Biochemist: The target is the UPF0102 protein CCAX7_44620, from Armatimonadota.

Target sequence: MEINRKAVGDAGEADTIAYLESHGYRMVDANVRPFHDMRRGEIDLIGWHGEYLVFIEVKTRRARSASSSLTPAEAVNAPKRRQLLALAEAYLSLHQLDDIPCRFDVVEVIRRRDGSAQITIIPNAFTGDDA

Starting minibinder sequence: MLERFLRLKEKSREELEEYIRDLFRSYGVTFSSSGNHARARFDPEKGVFYLFLKKGNRTHLFRLSPDRIEERVIKFLKQ

This is the structural model for those sequences.
């Protein structure tokens, strides 16, 4: 499987991928549209972490505010969770990936005025019960 | 018991979900408003289930043949 495919959108996304790889992820795909329909959404990043296939949502925010931490509930709302679940199921079907534990992570990217970024990985970031 | 669910529709899905929830309970895992979940969706064309399991903050998705469901649920609960 090719890593850092040409589907990688920009330098910020490339930096996020490099950060994930330095933390034990093996990245395999980006900006994936399993339904081939812009209205049904896309999966930002996909990678392996141990035996897990991980579907990753990237949330970019500007510089530190009074609240600097991101909870899973604040990162992904119920409609987005349902959308991501449907996208993940379509991906698994398209690639016939059976009996593999999959999970959903969030990566928070906080951009500062000087152009630097703070990247935080939030494993198992799905909360709420609409799935 | 799981084989009986292969030919059923919405009703079979609910029965499988309740069976899985009973497995959770047998490992001391209860269901609260926000903590734990088990959902199952059957794809009759491919003969597979999509199984979504949540215990506390751990959430797993699997695409499984029916004969793999119980073992995977038990492994998930033992982690």
């Amino acid at each position: 499987m090719e890593i850092n495919r040409k589907a990688v959108g920009d330098a910020g996304e490339a930096d996020t991928i490099a950060y994930l790889e330095s933390h034990g992820y093996r990245m395999v795909d980006a900006n994936v549209r399993p339904f081939h329909d812009m209205r049904r959404g896309e999966i930002d990043l996909i990678g392996w972490h141990g035996e897990y296939l991980v579907f990753i949502e990237v949330k970019t925010r500007r510089a530190r505010s009074a609240s600097s931490s991101l909870t899973p509930a604040e990162a992904v709302n119920a409609p987005k969770r349902r959308q991501l679940l449907a996208l993940a199921e379509a991906y698994l079907s398209l690639h016939q990936l059976d009996d593999i534990p999959c999970r959903f992570d969030v990566v928070e990217v906080i951009r500062r005025r000087d152009g630097s970024a703070q990247i935080t990985i939030i494993p198992n970031a799905f909360t709420g019960d609409d799935a | 018991m799981l084989e009986r669910f292969l030919r059923l529709k919405e009703k079979s899905r609910e029965e499988l979900e309740e069976y899985i929830r009973d497995l959770f309970r047998s490992y001391g895992v209860t269901f609260s408003s926000s903590g734990n979940h088990a959902r199952a969706r059957f794809d009759p064309e491919k003969g597979v289930f999509y199984l979504f399991l949540k215990k506390g903050n751990r959430t797993h998705l699997f695409r499984l043949s029916p004969d793999r469901i119980e073992e995977r649920v038990i492994k998930f609960l033992k982690q």

Structural biologist: All the structures and binding effects here are computed, and would need experiments to confirm them.

Biochemist: If the binder carries R68M, is it predicted to be stronger or weaker?

Structural biologist: Much weaker. Arg68, in the binder's third helix, forms a salt bridge with Asp99 in a target loop. Methionine is long but uncharged, and no reliable complex emerges with it, which suggests the charge pairing matters. The starting design remains the parent sequence.

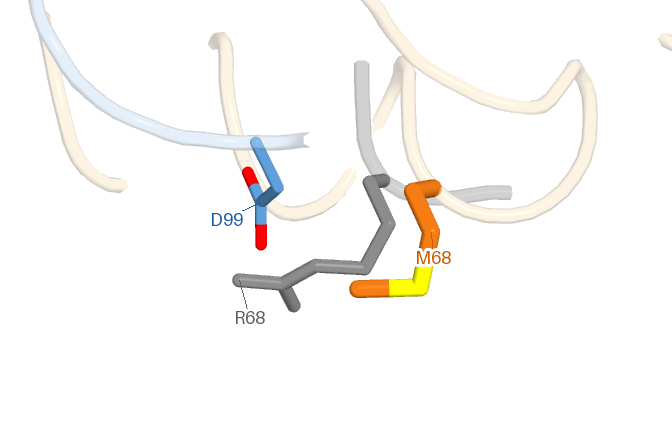
R68M beside target Asp99, with the old side chain gray, the new one orange and target residues blue. Here and below, any dashes link polar atoms that lie close in one sampled model; some don't hold up in repeat predictions, and the text doesn't count them.

Biochemist: Do S33Q and T59I together reduce predicted binding?

Structural biologist: Yes, they reduce it. Binder Ser33, in a loop, only grazes target Asp129, and glutamine finds no lasting contact. On the binder's third strand, Thr59 makes a backbone hydrogen bond to target Asn124, whereas isoleucine rests against target Phe126 instead. That may be a poor trade, but either substitution could be responsible.

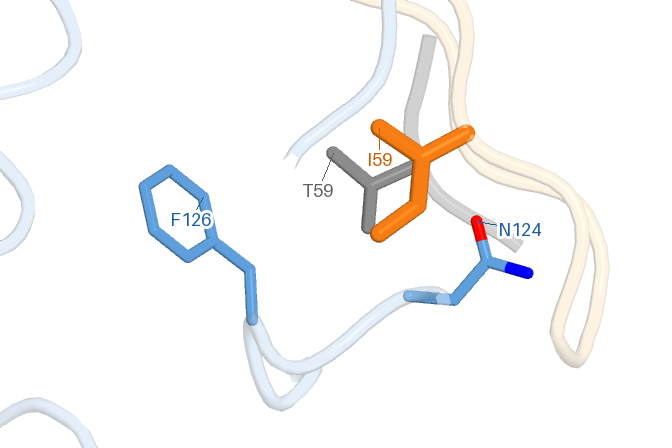
T59I with target Asn124 and Phe126.

Biochemist: Up, down or flat: where does F62Y take computed binding?

Structural biologist: Up. Phe62, on the third strand, lies against target Ile100 and Pro101, and tyrosine does the same. The ring preserves that nonpolar packing, but the contacts don't reveal what the hydroxyl adds. This candidate becomes the parent sequence.

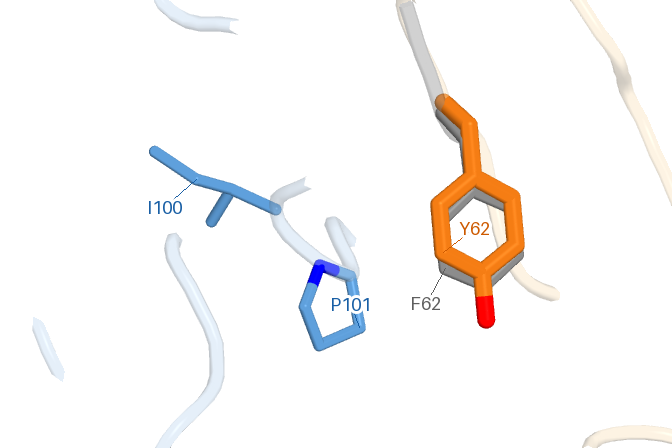
F62Y with target Ile100 and Pro101.

Biochemist: What's the likely effect of L64F with R72Y?

Structural biologist: A large predicted loss, with no convincing bound arrangement. Both positions face target Asp99: Leu64 touches it from the third strand, while Arg72, in the third helix, forms a salt bridge with it and a hydrogen bond to its backbone. Losing the charge and crowding the loop with rings are both plausible causes.

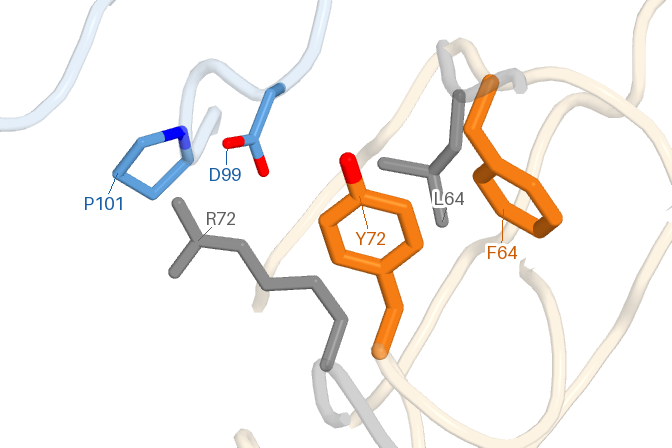
R72Y and L64F with target Asp99 and Pro101.

Biochemist: Is a candidate with H60W and R63H expected to bind more tightly or more loosely than the parent sequence?

Structural biologist: Far more loosely. Both sit on the third strand. His60 packs against target Tyr52 and hydrogen-bonds to it. Arg63 lies along the target's helical Leu92 and Ser93, forms a salt bridge with its Asp98, and pairs backbone to backbone with its Asp99. Tryptophan is bulkier than histidine, and histidine lacks arginine's reach and dependable charge. The candidate has no trustworthy placement, and I can't divide the blame.

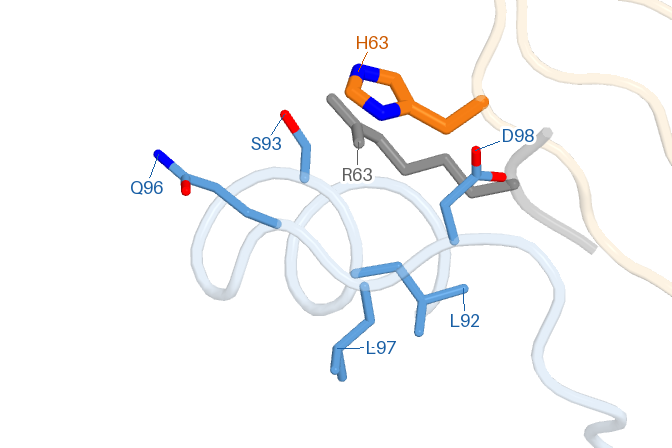
R63H with target Leu92, Ser93, Gln96, Leu97 and Asp98.

Biochemist: Would you call the R72E candidate a stronger or weaker binder in the model?

Structural biologist: Much weaker. Glutamate puts a negative charge where arginine pairs with target Asp99, so repulsion probably replaces attraction. The model no longer settles on a binding mode.

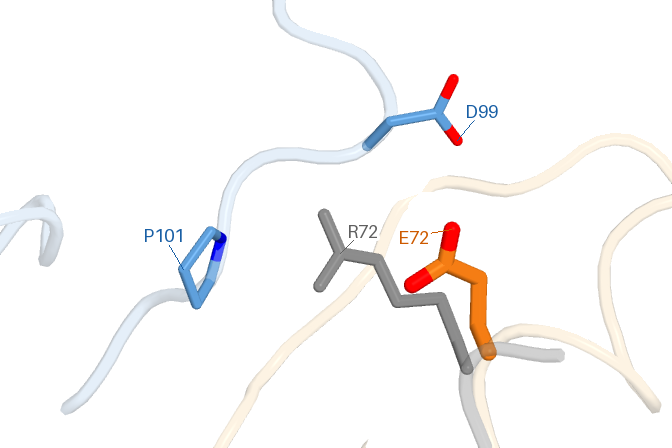
R72E with target Asp99 and Pro101.

Biochemist: Does L64V cost any predicted binding?

Structural biologist: Yes, it lowers it. Valine still touches target Asp99, as leucine does, and binder Tyr50 even gains a hydrogen bond to the backbone of target Glu89. The shorter, branched side chain may fit less snugly, though the contacts themselves don't account for the drop.

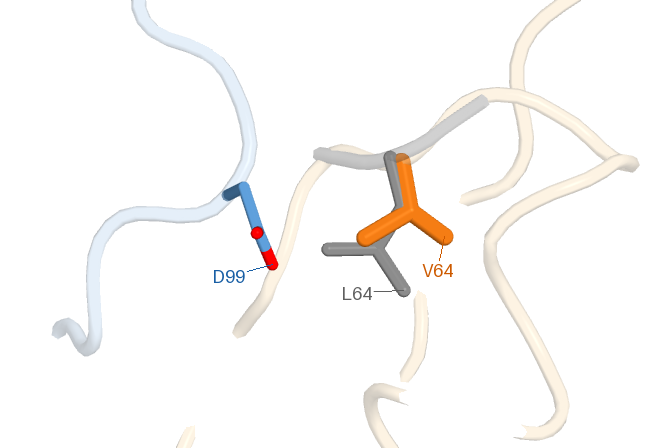
L64V with target Asp99.

Biochemist: Does Y50I send modelled binding up, down or leave it flat?

Structural biologist: Sharply down. Tyr50, on the binder's second strand, packs against Glu89 in the target helix. With isoleucine there is no dependable complex. I infer that the broad ring covers this surface in a way a smaller side chain cannot.

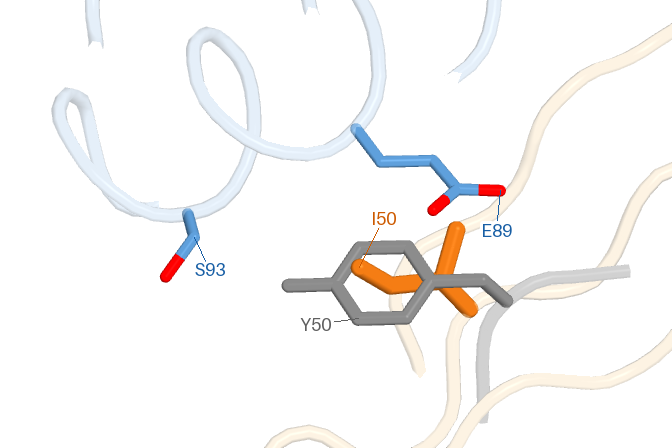
Y50I with target Glu89 and Ser93.

Biochemist: What should we expect from R63M?

Structural biologist: A large loss in computed binding, and no credible docking. Methionine could mimic arginine's nonpolar stretch along target Leu92, but offers no charge or good hydrogen-bond donor to target Asp98. Since this substitution comes alone, it points to the importance of arginine's tip.

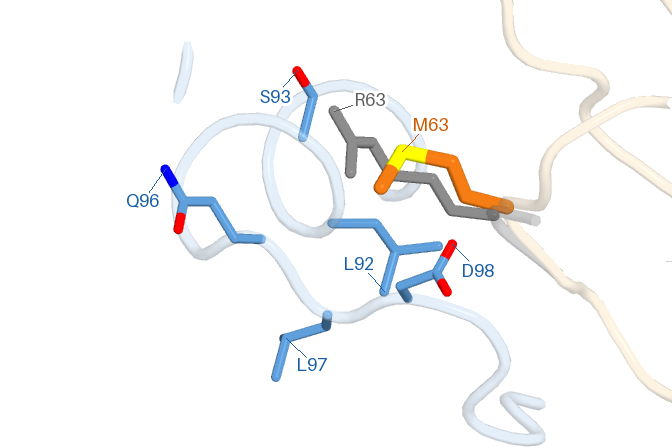
R63M with target Leu92, Ser93, Gln96, Leu97 and Asp98.

Biochemist: Is R72L predicted to tighten or loosen binding?

Structural biologist: Loosen it greatly, leaving the binder's position uncertain. Leucine can reproduce neither arginine's salt bridge with target Asp99 nor its hydrogen bond to that backbone. A neutral residue fares badly here just as glutamate does, so the attraction itself seems to be needed.

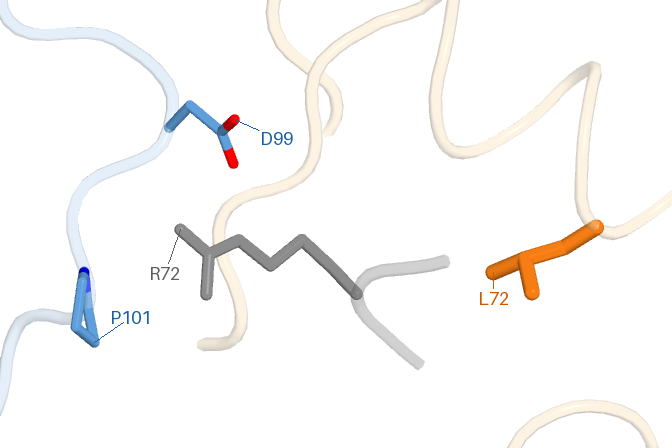
R72L, laid onto the earlier design's pose, with target Asp99 and Pro101.

Biochemist: With Y50Q and Y62V, is the predicted binder stronger or weaker?

Structural biologist: Far weaker, without a well-defined complex. This removes the ring against target Glu89 and the ring against target Ile100 and Pro101. Glutamine and valine both offer less packing surface, so either could cause the loss.

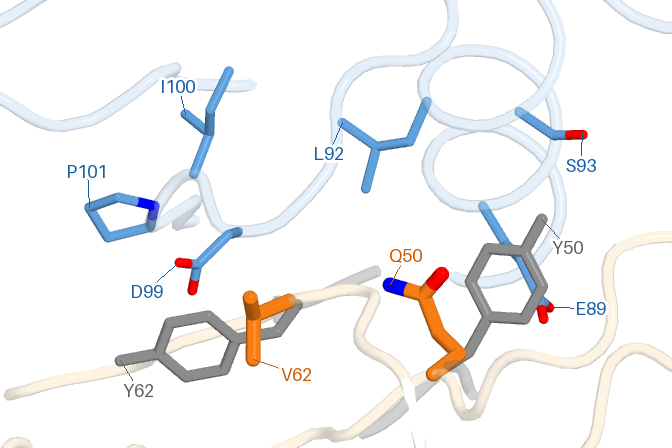
Y62V and Y50Q with target Glu89, Leu92, Ser93, Asp99, Ile100 and Pro101.

Biochemist: Does R63Q reduce binding in the model?

Structural biologist: Yes, although the complex holds together. Glutamine keeps the packing against target Leu92 and the backbone pairing with target Asp99, and hydrogen-bonds to the backbone of target Leu92 and Ser93. The salt bridge with target Asp98 becomes a hydrogen bond. Elsewhere, binder Tyr62 gains contact with that Asp99, while binder Arg72 loses its hydrogen bond there. A polar tip apparently recovers part of what methionine cannot supply, yet falls short of arginine.

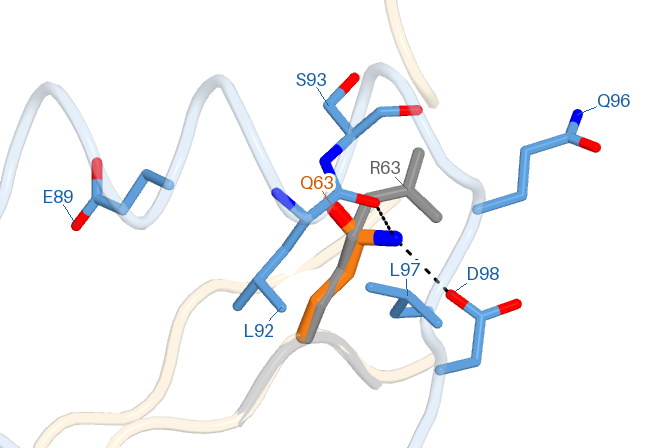
R63Q with target Glu89, Leu92, Ser93, Gln96, Leu97 and Asp98.

Biochemist: Up, down or flat for predicted binding with T59S?

Structural biologist: Up. In the current parent sequence, Thr59 only brushes target Cys102, Arg103, Asn124 and Phe126, and serine does likewise. Dropping a methyl group might ease the strand's fit, but the contacts offer no explanation. Ser59 joins Tyr62 in the new parent sequence.

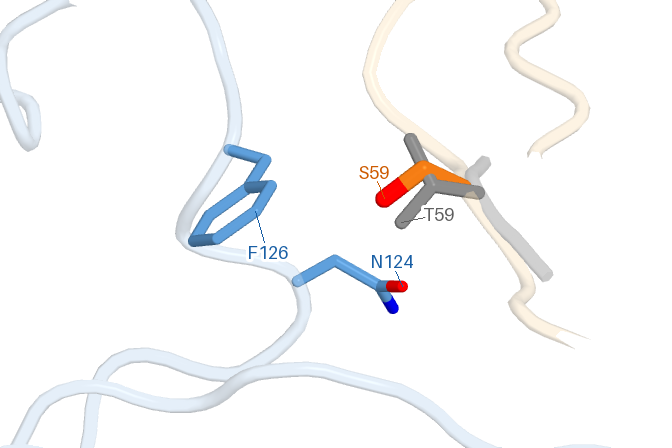
T59S with target Asn124 and Phe126.

Biochemist: What's the likely effect of F52R?

Structural biologist: No real change in predicted binding. Binder Phe52, on the second strand, packs against target Leu85 and Phe126. Arginine keeps the former, gives up the latter, and adds a salt bridge with target Asp130 and a hydrogen bond to the backbone of target Asp129. Binder His37 and Ser59 gain contact with target Thr127, and binder Tyr50 bonds to the backbone of target Glu89, while binder Leu61 leaves target Ala88. Gains and losses seem to cancel, and the parent sequence keeps phenylalanine.

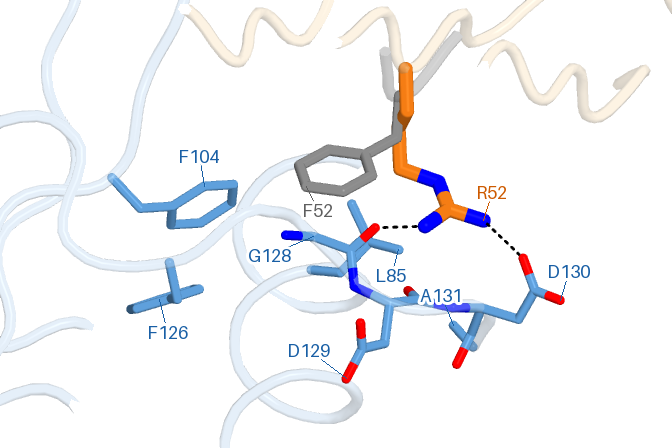
F52R with target Leu85, Phe104, Phe126, Gly128, Asp129, Asp130 and Ala131.

Biochemist: Do R41Y and K46R make the modelled binding tighter or looser?

Structural biologist: Much looser. Arg41, on the binder's first strand, forms a salt bridge with target Glu89, where tyrosine offers only packing and a hydrogen bond. Loop position 46 just skims target Ser93 with either lysine or arginine. Binder His37 gains a hydrogen bond to the backbone of target Asp129, while binder Arg72 loses its bond to that of target Asp99. I suspect the missing salt bridge, but the pairing prevents a firm attribution.

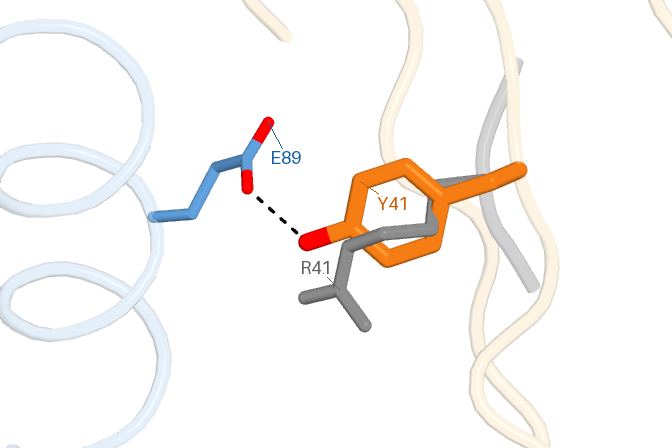
R41Y with target Glu89.

Biochemist: Would R63K plus L64M give a stronger or weaker binder, by prediction?

Structural biologist: Much weaker, with no reliable bound structure. Lysine keeps the charge facing target Asp98 but lacks arginine's flat, forked hydrogen-bonding group. Methionine puts a more flexible chain where leucine meets target Asp99. Both look conservative, and either might disturb the fit along this loop.

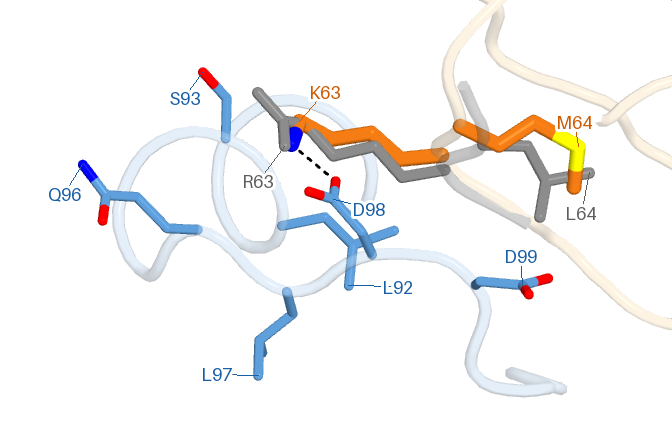
R63K and L64M with target Leu92, Ser93, Gln96, Leu97, Asp98 and Asp99.

Biochemist: Now that the parent sequence has Ser59, does Y50I reduce computed binding?

Structural biologist: Yes, severely again. Without the tyrosine ring against target Glu89, the binder finds no convincing position. The serine does not compensate.

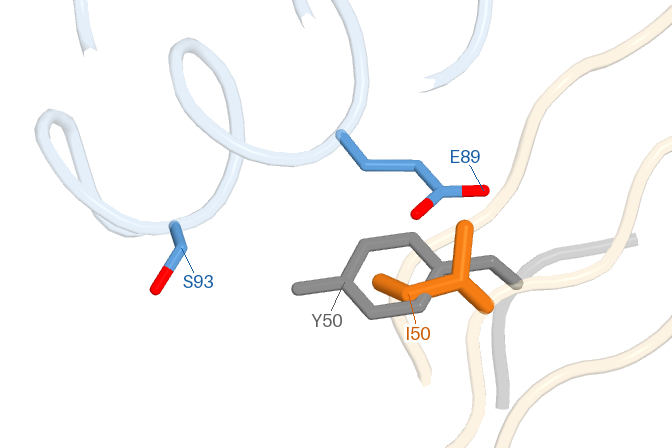
Y50I with target Glu89 and Ser93.

Biochemist: Is predicted binding up, down or flat with F31V and H60T?

Structural biologist: Up. Loop position 31 has no persistent target contact as phenylalanine or valine. His60 packs against target Tyr52, and threonine, a residue well suited to strands, keeps that contact, hydrogen-bonds to it and also reaches target Pro101. Binder Leu61 gains packing with target Cys102 but loses it with target Ala88 and Glu89. Binder Tyr62 picks up target Asp99, and binder Phe52 leaves target Leu85. Threonine may seat the strand better, though an indirect contribution from valine remains possible. Both substitutions are kept.

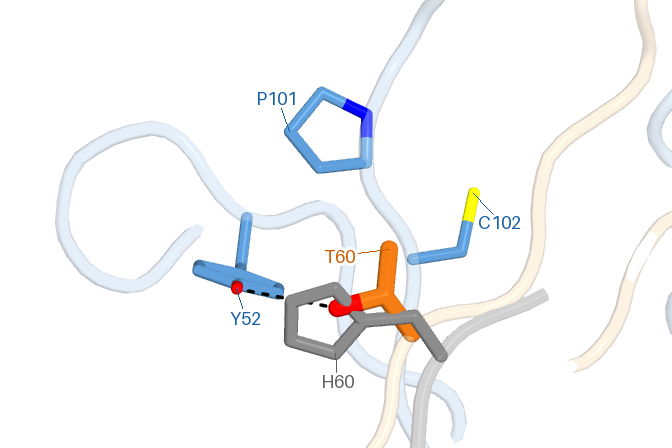
H60T with target Tyr52, Pro101 and Cys102.

Biochemist: Which design comes out best overall?

Structural biologist: That candidate, carrying F31V, T59S, H60T and F62Y. It is predicted to bind far better than the starting design, and its interface is modelled with confidence.

Final sequence: MLERFLRLKEKSREELEEYIRDLFRSYGVTVSSSGNHARARFDPEKGVFYLFLKKGNRSTLYRLSPDRIEERVIKFLKQ

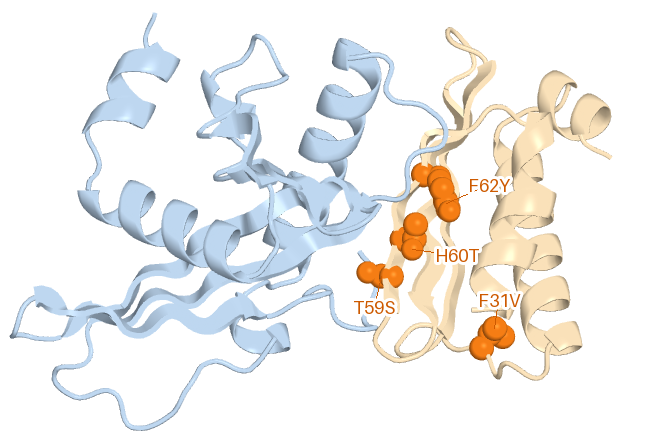
The whole final complex, with the target pale blue, the binder pale orange and side chains that differ from the start as orange spheres.

Biochemist: So what does this target want from a binder?

Structural biologist: The predictions favor a strand laid along the target's Asp99 to Cys102, held by backbone hydrogen bonds from binder Leu61 and Arg63. Leu61, which is never varied, also packs among target Leu85, Leu92 and Phe104. Around it, the preferred binder residues are a small serine at 59, threonine at 60 in the company of Val31, tyrosine at 62 over target Ile100 and Pro101, and leucine at 64.

They also favor arginines facing the target's acidic residues: binder Arg63 at Asp98, Arg68 and Arg72 at Asp99, and probably Arg41 at Glu89. Binder Tyr50 should keep its ring against that same glutamate, while binder position 52 accepts either phenylalanine or arginine.

The changes they disfavor are neutralizing the arginines at 63, 68 or 72, reversing the charge at 72, and shrinking the side chains at 50 or 64. Extra hydrogen bonds do not appear to make up for a lost salt bridge, and the predicted gains come with modest adjustments to the central strand that leave those charge pairs in place.